User: The target is a pulmonary surfactant-associated protein A-like protein from Anura: MLVTNKSDLPIATNHSLGFIFLHSSALTFSKSAAAAGNKIYISQGVTANYNDAINTCARAGGQLPIPLNEDENNAVKKTVNQYNFFAYLGVNDLQDEGTFRYLSGEKIKFSIWYDNQPDNSKLNEDCVEMYGDGKWNDQNCDEKRLIICEFIL

The starting binder is an 86-residue miniprotein: MAGLAVAYLEDKVDKPQGGDVQRNKKTTRNRIEHVRWILAQERAELAAVRANPEEEGAEERIAEIEEILARLQALLGRLQEILASL

Predicted structure:
């Protein structure tokens, strides 16, 4: 039985939630929407490498999350914890090794790094991910991470 | 949605890592951090479900969480072995 609800976010891979999911609100929807200011954060529980994550959000009309303050960071954190998967942020040092920038190209102003990060071990393609506690880590851009897309309302 | 992360980690744990030693150590430490985070979340959920055993579906939920915990504990042990070997 395919369940249609008012959401535009199909959840087709939730076999473990079976019949109960079909009769109640989607498991993720009771806790799914996260917002801060005029931004909303949405995930469909899909993972991808960094480039595919960027493209997925762009095709949806948004972008990877760019937290500019603690409130925005906490909203993304809620989504990370909803899926129990680390997620990419729209922050990397691909242009200049060791200099982290938003996808806009502007140097980051807000950050909240996990202990001893970024570690600048001269690893290629340092893409930024969010851990479950909301702190940031630089990571190999080829690893698959949760896609969270940011939309401006 | 612990199942998504557990399946991903199980798929990766015994596959060769293609980086140098320092990259492979960082990747392995990152995966250990991921497993420890999910373990904490699942243990907290198990405690919450056990505190309300009369709720509909509690027995089935406990069994699901216990299976996930066993898989996570196996993953953690394997990842710690990999890290020690690097």
């Amino acid at each position: 039985m395919l369940v249609t609800n008012k959401s535009d976010l199909p959840i087709a891979t939730n076999h473990s939630l079976g019949f109960i999911f079909l009769h109640s609100s989607a498991l993720t929807f009771s806790k799914s929407a996260a917002a801060a200011g005029n931004k909303i954060y949405i995930s469909q529980g899909v993972t991808a490498n960094y480039n595919d994550a960027i493209n997925t959000c762009a095709r949806a009309g948004g972008q990877l999350p760019i937290p500019l303050n603690e409130d925005e960071n906490n909203a993304v954190k809620k989504t990370v914890n909803q899926y129990n998967f680390f997620a990419y942020l729209g922050v990397n040092d691909l242009q200049d090794e060791g200099t982290f920038r938003y996808l806009s190209g502007e140097k980051i102003k807000f950050s909240i790094w996990y202990d001893n990060q970024p570690d600048n071990s001269k690893l290629n393609e340092d893409c930024v991910e969010m851990y479950g506690d909301g702190k940031w880590n630089d990571q190999n851009c080829d690893e698959k991470r949760l896609i969270i897309c940011e939309f401006i309302l | 949605m612990a199942g998504l992360a557990v399946a991903y980690l199980e798929d990766k744990v015994d596959k060769p890592q293609g980086g140098d030693v320092q990259r492979n150590k960082k990747t392995t430490r990152n995966r250990i951090e991921h497993v420890r985070w999910i373990l904490a979340q699942e243990r907290a959920e198990l405690a919450a479900v056990r505190a309300n055993p009369e709720e509909e579906g509690a027995e089935e939920r406990i069994a699901e969480i216990e299976e996930i915990l066993a898989r996570l504990q196996a993953l953690l042990g394997r990842l710690q072995e990999i890290l020690a070997s690097l």

Where do they meet?

Advisor: The binder's second helix, helped by its first, lies across a target surface running from Val80–Phe86 to an acidic patch around Asp119 and Asp138. All structures and binding changes here come from a prediction model, not from measurement.

User: Taking that binder as the reference, is valine in place of Ile38, with asparagine in place of Gln41, an upgrade?

Advisor: Yes, a predicted upgrade. In the second helix, Gln41 only grazes target Asn81 and Asn84, whereas the shorter asparagine hydrogen-bonds to Asn84. Position 38 brushes Asn84 either way. The new bond may explain the gain, though the edits come together. This mutant becomes the reference.

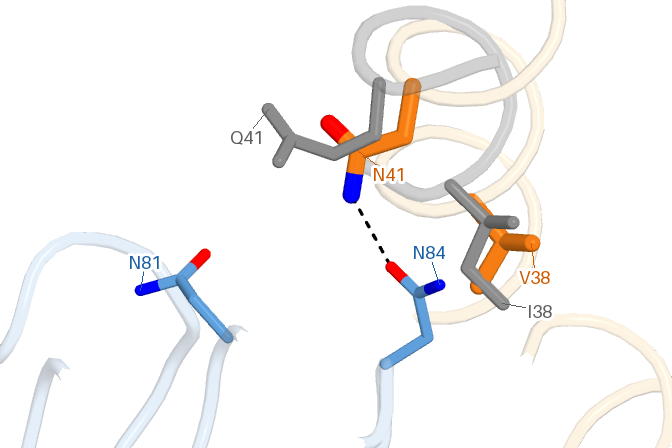
Binder edits Ile38 to valine and Gln41 to asparagine, with old side chains gray, new ones orange, and target Asn81 and Asn84 blue. Only one of the repeated predictions is pictured each time, with dashes for its possible hydrogen bonds; only those that persist from model to model count as bonds in the text.

User: With methionine in place of Trp37, does the binder hold more firmly?

Advisor: Yes, more firmly in the model. Methionine keeps tryptophan's contacts with target Val80, Asn84, Phe85, Phe86 and Gly132, giving up Asn81. Binder Lys26 gains a salt bridge to target Glu125, and Asn30 and Glu33 settle against target Phe86, though the first helix loses some contacts. A flexible side chain may let the second helix seat better in this largely hydrophobic patch. This is the new reference.

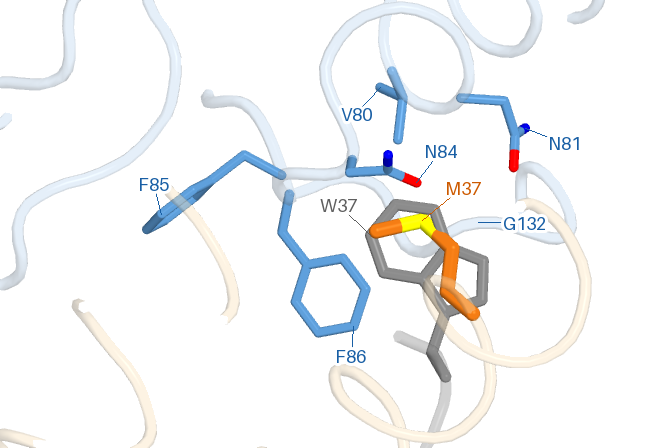
Trp37 to methionine, beside target Val80, Phe85 and Phe86.

User: For tighter binding, is valine in place of Arg23, with proline in place of Asn30, worth synthesizing?

Advisor: No, it is predicted to bind far worse. Valine loses Arg23's hydrogen bond to the backbone of target Leu123. Proline touches target Tyr131 but cannot replace Asn30's hydrogen bonds to Glu129, Tyr131 and Arg145, and it may distort the helix.

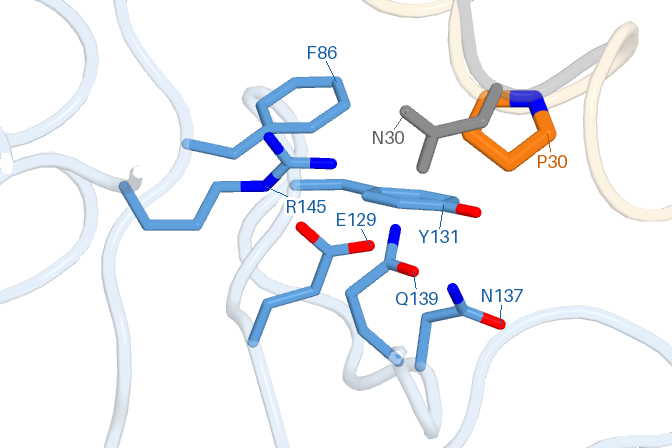
Asn30 to proline, near target Glu129, Tyr131 and Arg145.

User: Does asparagine in place of Asp14 strengthen, weaken or preserve binding?

Advisor: Preserves it, by this estimate. Neither side chain at this loop position has a lasting target contact. Ties leave the reference unchanged.

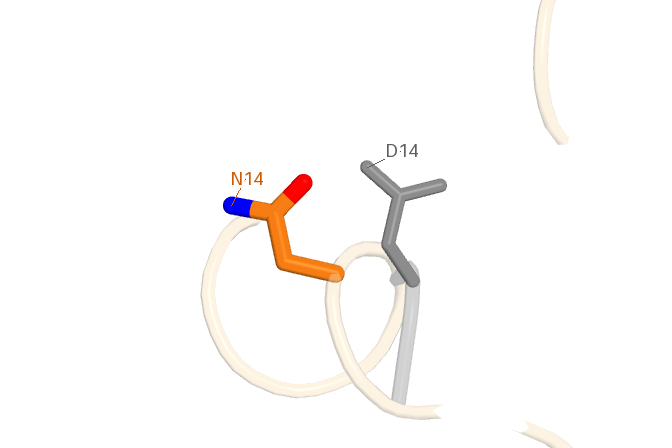
Asp14 to asparagine, with no target residue near enough to draw.

User: Is that same edit plus alanine in place of Val35 an upgrade?

Advisor: No, the prediction is a sideways move. Although position 35 is on the binding helix, it makes no stable target contact before or after, and neither does position 14.

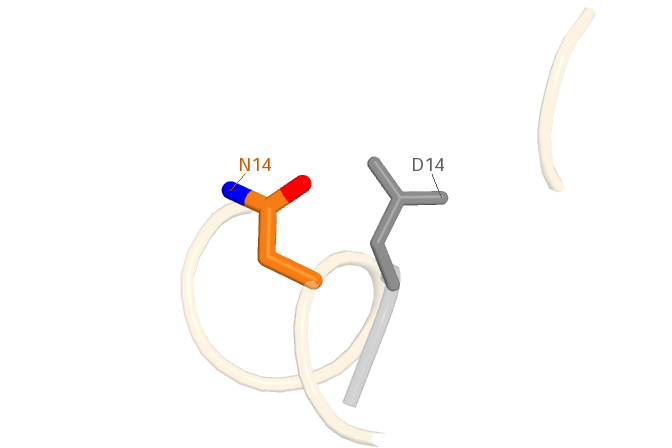
Asp14 to asparagine in the double mutant, with no target residue nearby.

User: Would serine in place of Thr27, with valine in place of Ala74, give a firmer hold?

Advisor: No, the modelled hold is about as firm as before. These second- and third-helix positions engage the target in neither version. Binder Gln17 gains a hydrogen bond to target Glu143, without evident benefit.

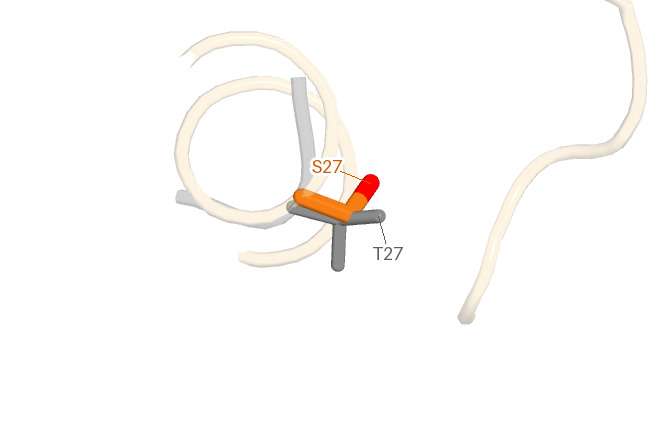
Thr27 to serine, with no target residue in range.

User: Is asparagine in place of Met1, with alanine in place of Arg23, worth making?

Advisor: Probably not, as predicted binding looks unchanged. Met1 rests against target Lys31, while asparagine only skims Lys31 and Asn84. Alanine drops the bond to target Leu123. Both original contacts therefore seem dispensable.

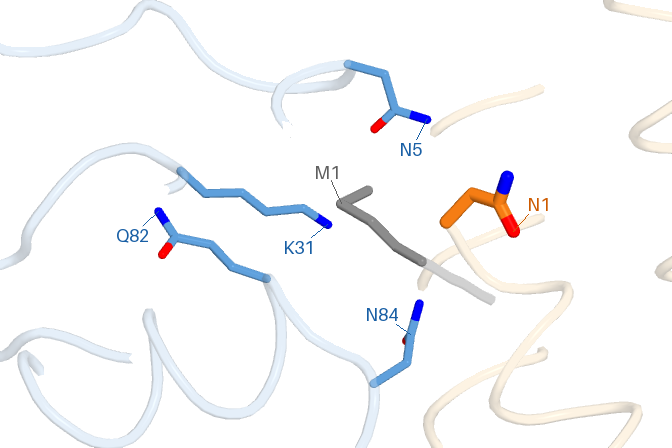
Met1 to asparagine, near target Lys31 and Asn84.

User: What is your estimate for asparagine in place of Tyr8, with threonine in place of Lys26?

Advisor: It weakens binding greatly, by this estimate, and the model cannot place the mutant reliably. In the reference, first-helix Tyr8 leans on target Phe85 and hydrogen-bonds to Arg145. Lys26 forms salt bridges with target Asp119, Glu125 and Asp138, which short, neutral threonine cannot do. Either edit could be responsible.

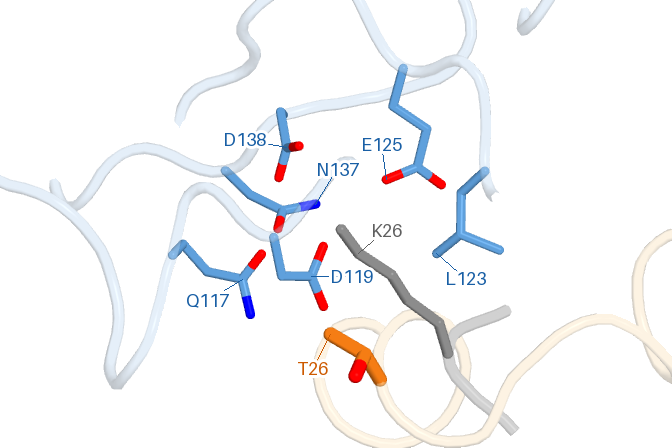
Lys26 to threonine, laid onto the reference pose near target Asp119, Glu125 and Asp138.

User: Is serine in place of Asn30, with isoleucine in place of Glu33, an upgrade?

Advisor: No, a steep predicted downgrade, with no dependable placement. Serine may be too short for Asn30's hydrogen-bond network, and isoleucine cannot make Glu33's hydrogen bond to target Tyr114. Both original residues also lie against target Phe86. The two effects cannot be separated.

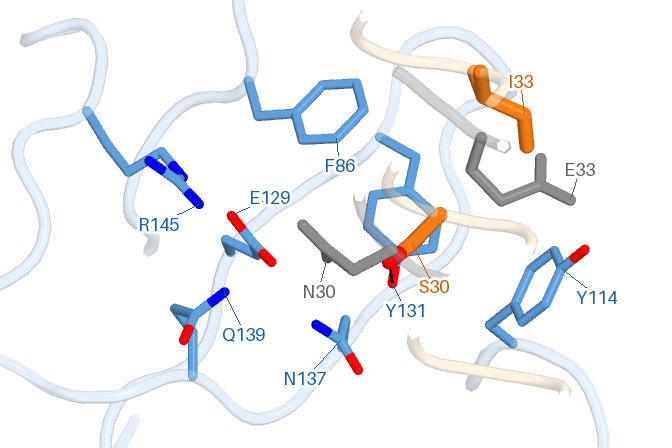
Asn30 to serine and Glu33 to isoleucine, near target Phe86, Tyr114 and Tyr131.

User: With glycine in place of Ala5 and glutamine in place of Lys26, is the grip firmer?

Advisor: No, it is expected to be far less firm, and the binder's position becomes uncertain. Glycine removes the methyl group that meets target Asn84 and may loosen the first helix. Glutamine is long and polar but uncharged. Both Lys26 mutants suggest the acidic patch needs a positive charge, though neither isolates that edit.

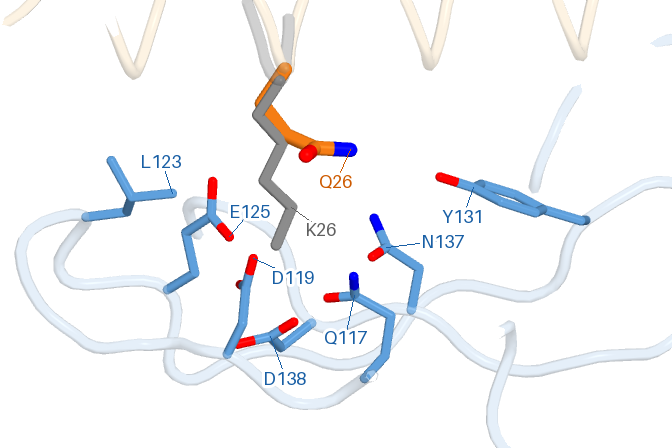
Lys26 to glutamine, overlaid on the reference pose beside target Asp119, Glu125 and Asp138.

User: Is glutamine in place of Glu66 worth synthesizing?

Advisor: Probably not, since computed binding stays about level. This third-helix position has no persistent target contact, with or without its charge.

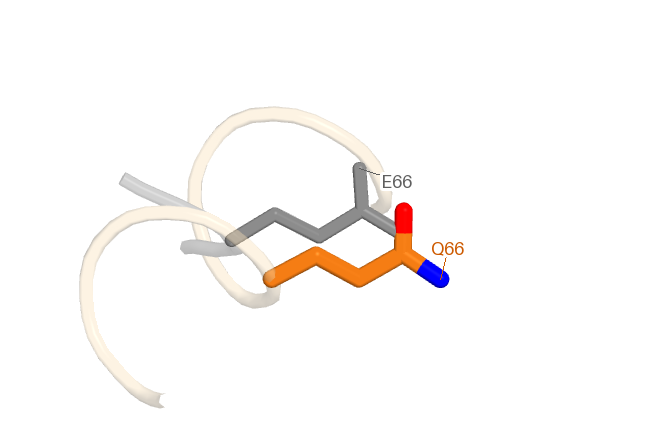
Glu66 to glutamine, with no target residue close by.

User: How do arginine in place of Glu33 and glutamine in place of Met37 affect binding?

Advisor: They weaken it sharply, by this estimate. The binder shifts to another pose, where Arg33 has no regular partner and Gln37 just grazes target Gly61. Reversing the charge beside target Tyr114, or putting a polar amide in the hydrophobic patch, could each unseat it.

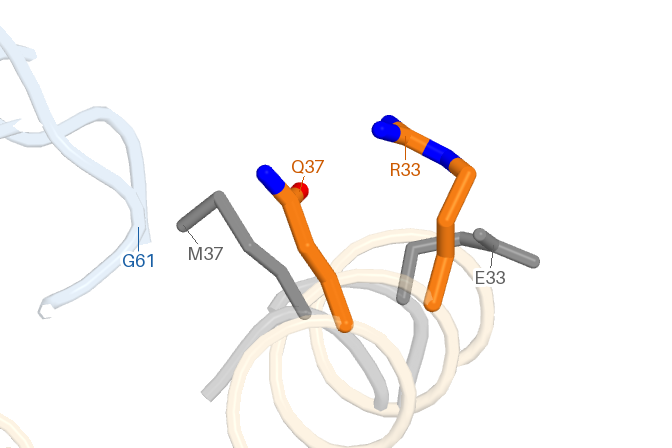
Glu33 to arginine and Met37 to glutamine, with target Gly61 and the old binder laid onto the new pose.

User: Is glutamate in place of Arg23 an upgrade?

Advisor: No, a large predicted downgrade. The pose changes, and glutamate finds no stable contact. Alanine also lacks the bond to target Leu123 yet is tolerated, so the likelier cause is negative charge near the target's acidic patch.

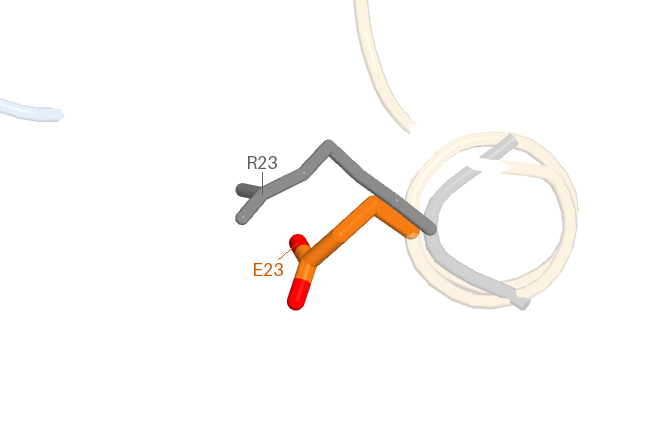
Arg23 to glutamate, with the old binder laid onto the new pose and no target residue nearby.

User: Would asparagine in place of Met1, with methionine in place of Glu33, hold more firmly?

Advisor: No, far less firmly in the model. The binder moves, with Met33 against target Leu94 instead of Phe86 and Tyr114, and Asn1 brushing target Ser104. Asn1 is tolerated in an earlier mutant, so suspicion falls on methionine, which cannot replace Glu33's hydrogen bond.

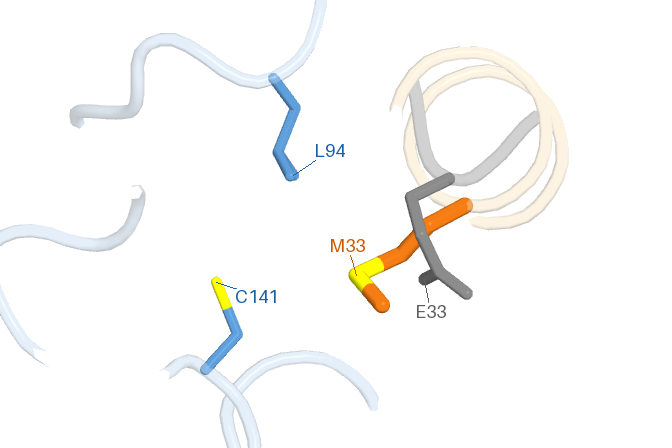
Glu33 to methionine, near target Leu94 and Cys141, with the old binder laid onto the new pose.

User: Is phenylalanine in place of Met37, with isoleucine in place of Val38, worth making?

Advisor: No, predicted binding is much worse. Phenylalanine touches the same target patch plus Asn81, and isoleucine still meets Asn84. Binder Asn30 loses target Phe86 and Asn41 loses its bond to the backbone of Asn81, while Tyr8 gains contacts with target Glu143 and Lys144. A rigid ring may seat the helix less well, but the contacts do not explain so large a drop.

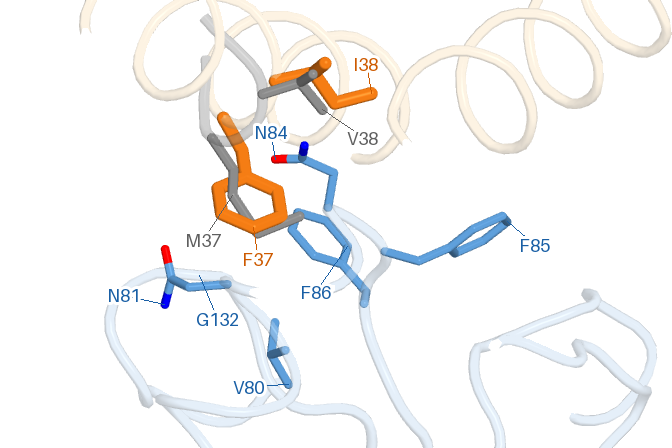
Met37 to phenylalanine and Val38 to isoleucine, beside target Asn84, Phe85 and Phe86.

User: Does alanine in place of Met37 strengthen, weaken or preserve binding?

Advisor: Weakens it greatly, by this estimate, leaving no trustworthy pose. A methyl group probably cannot fill the space methionine occupies among target Val80, Phe85 and Phe86.

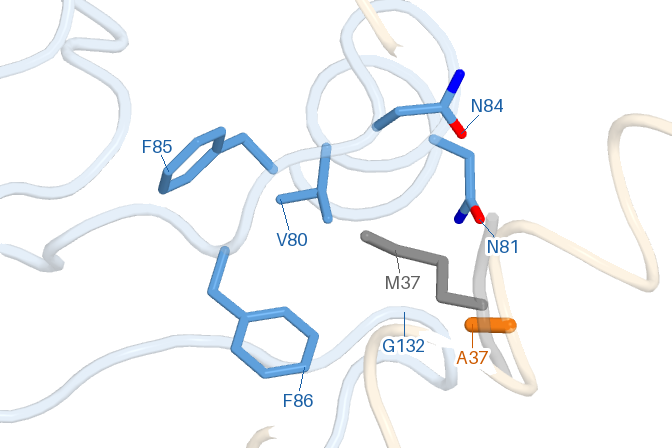
Met37 to alanine, laid onto the reference pose among target Val80, Phe85 and Phe86.

User: Which design is best overall?

Advisor: The reference carrying Met37, Val38 and Asn41, which has a confidently modelled interface and is predicted to bind far better than the start: MAGLAVAYLEDKVDKPQGGDVQRNKKTTRNRIEHVRMVLANERAELAAVRANPEEEGAEERIAEIEEILARLQALLGRLQEILASL

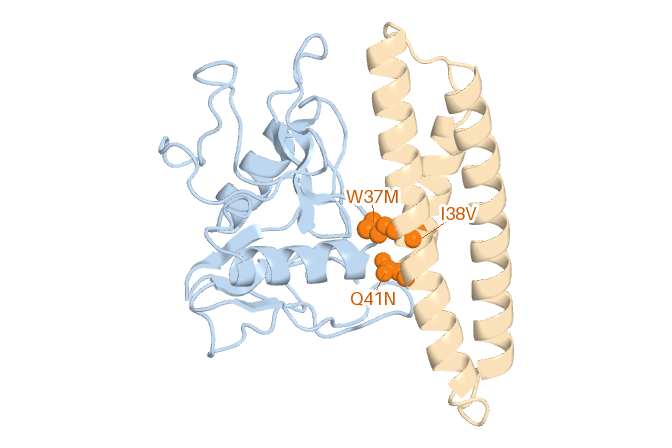
The final complex, with the target pale blue, the binder pale orange and the changed side chains as orange spheres.

User: What does this target want from a binder?

Advisor: The predictions favor a helix with a long, flexible hydrophobic side chain at position 37, where methionine beats tryptophan against target Val80, Phe85 and Phe86. On one side, they favor Val38 and Asn41 together at target Asn81 and Asn84. On the other, they favor Glu33 bonding to target Tyr114, Asn30 bonding to Glu129, Tyr131 and Arg145, and a positive Lys26 in the acidic patch, although that evidence comes from paired edits. Binder Tyr8 and His34 also lie against target Phe85, but Tyr8 is never changed alone and His34 is untested.

Binder positions 1, 14, 27, 35, 66 and 74 tolerate the edits tried. The clearest things to avoid are a negative charge at 23 and a tiny side chain at 37. Less certainly, the predictions also disfavor glutamine or phenylalanine at 37, a neutral residue at 26, and giving up the hydrogen bonds at 30 and 33.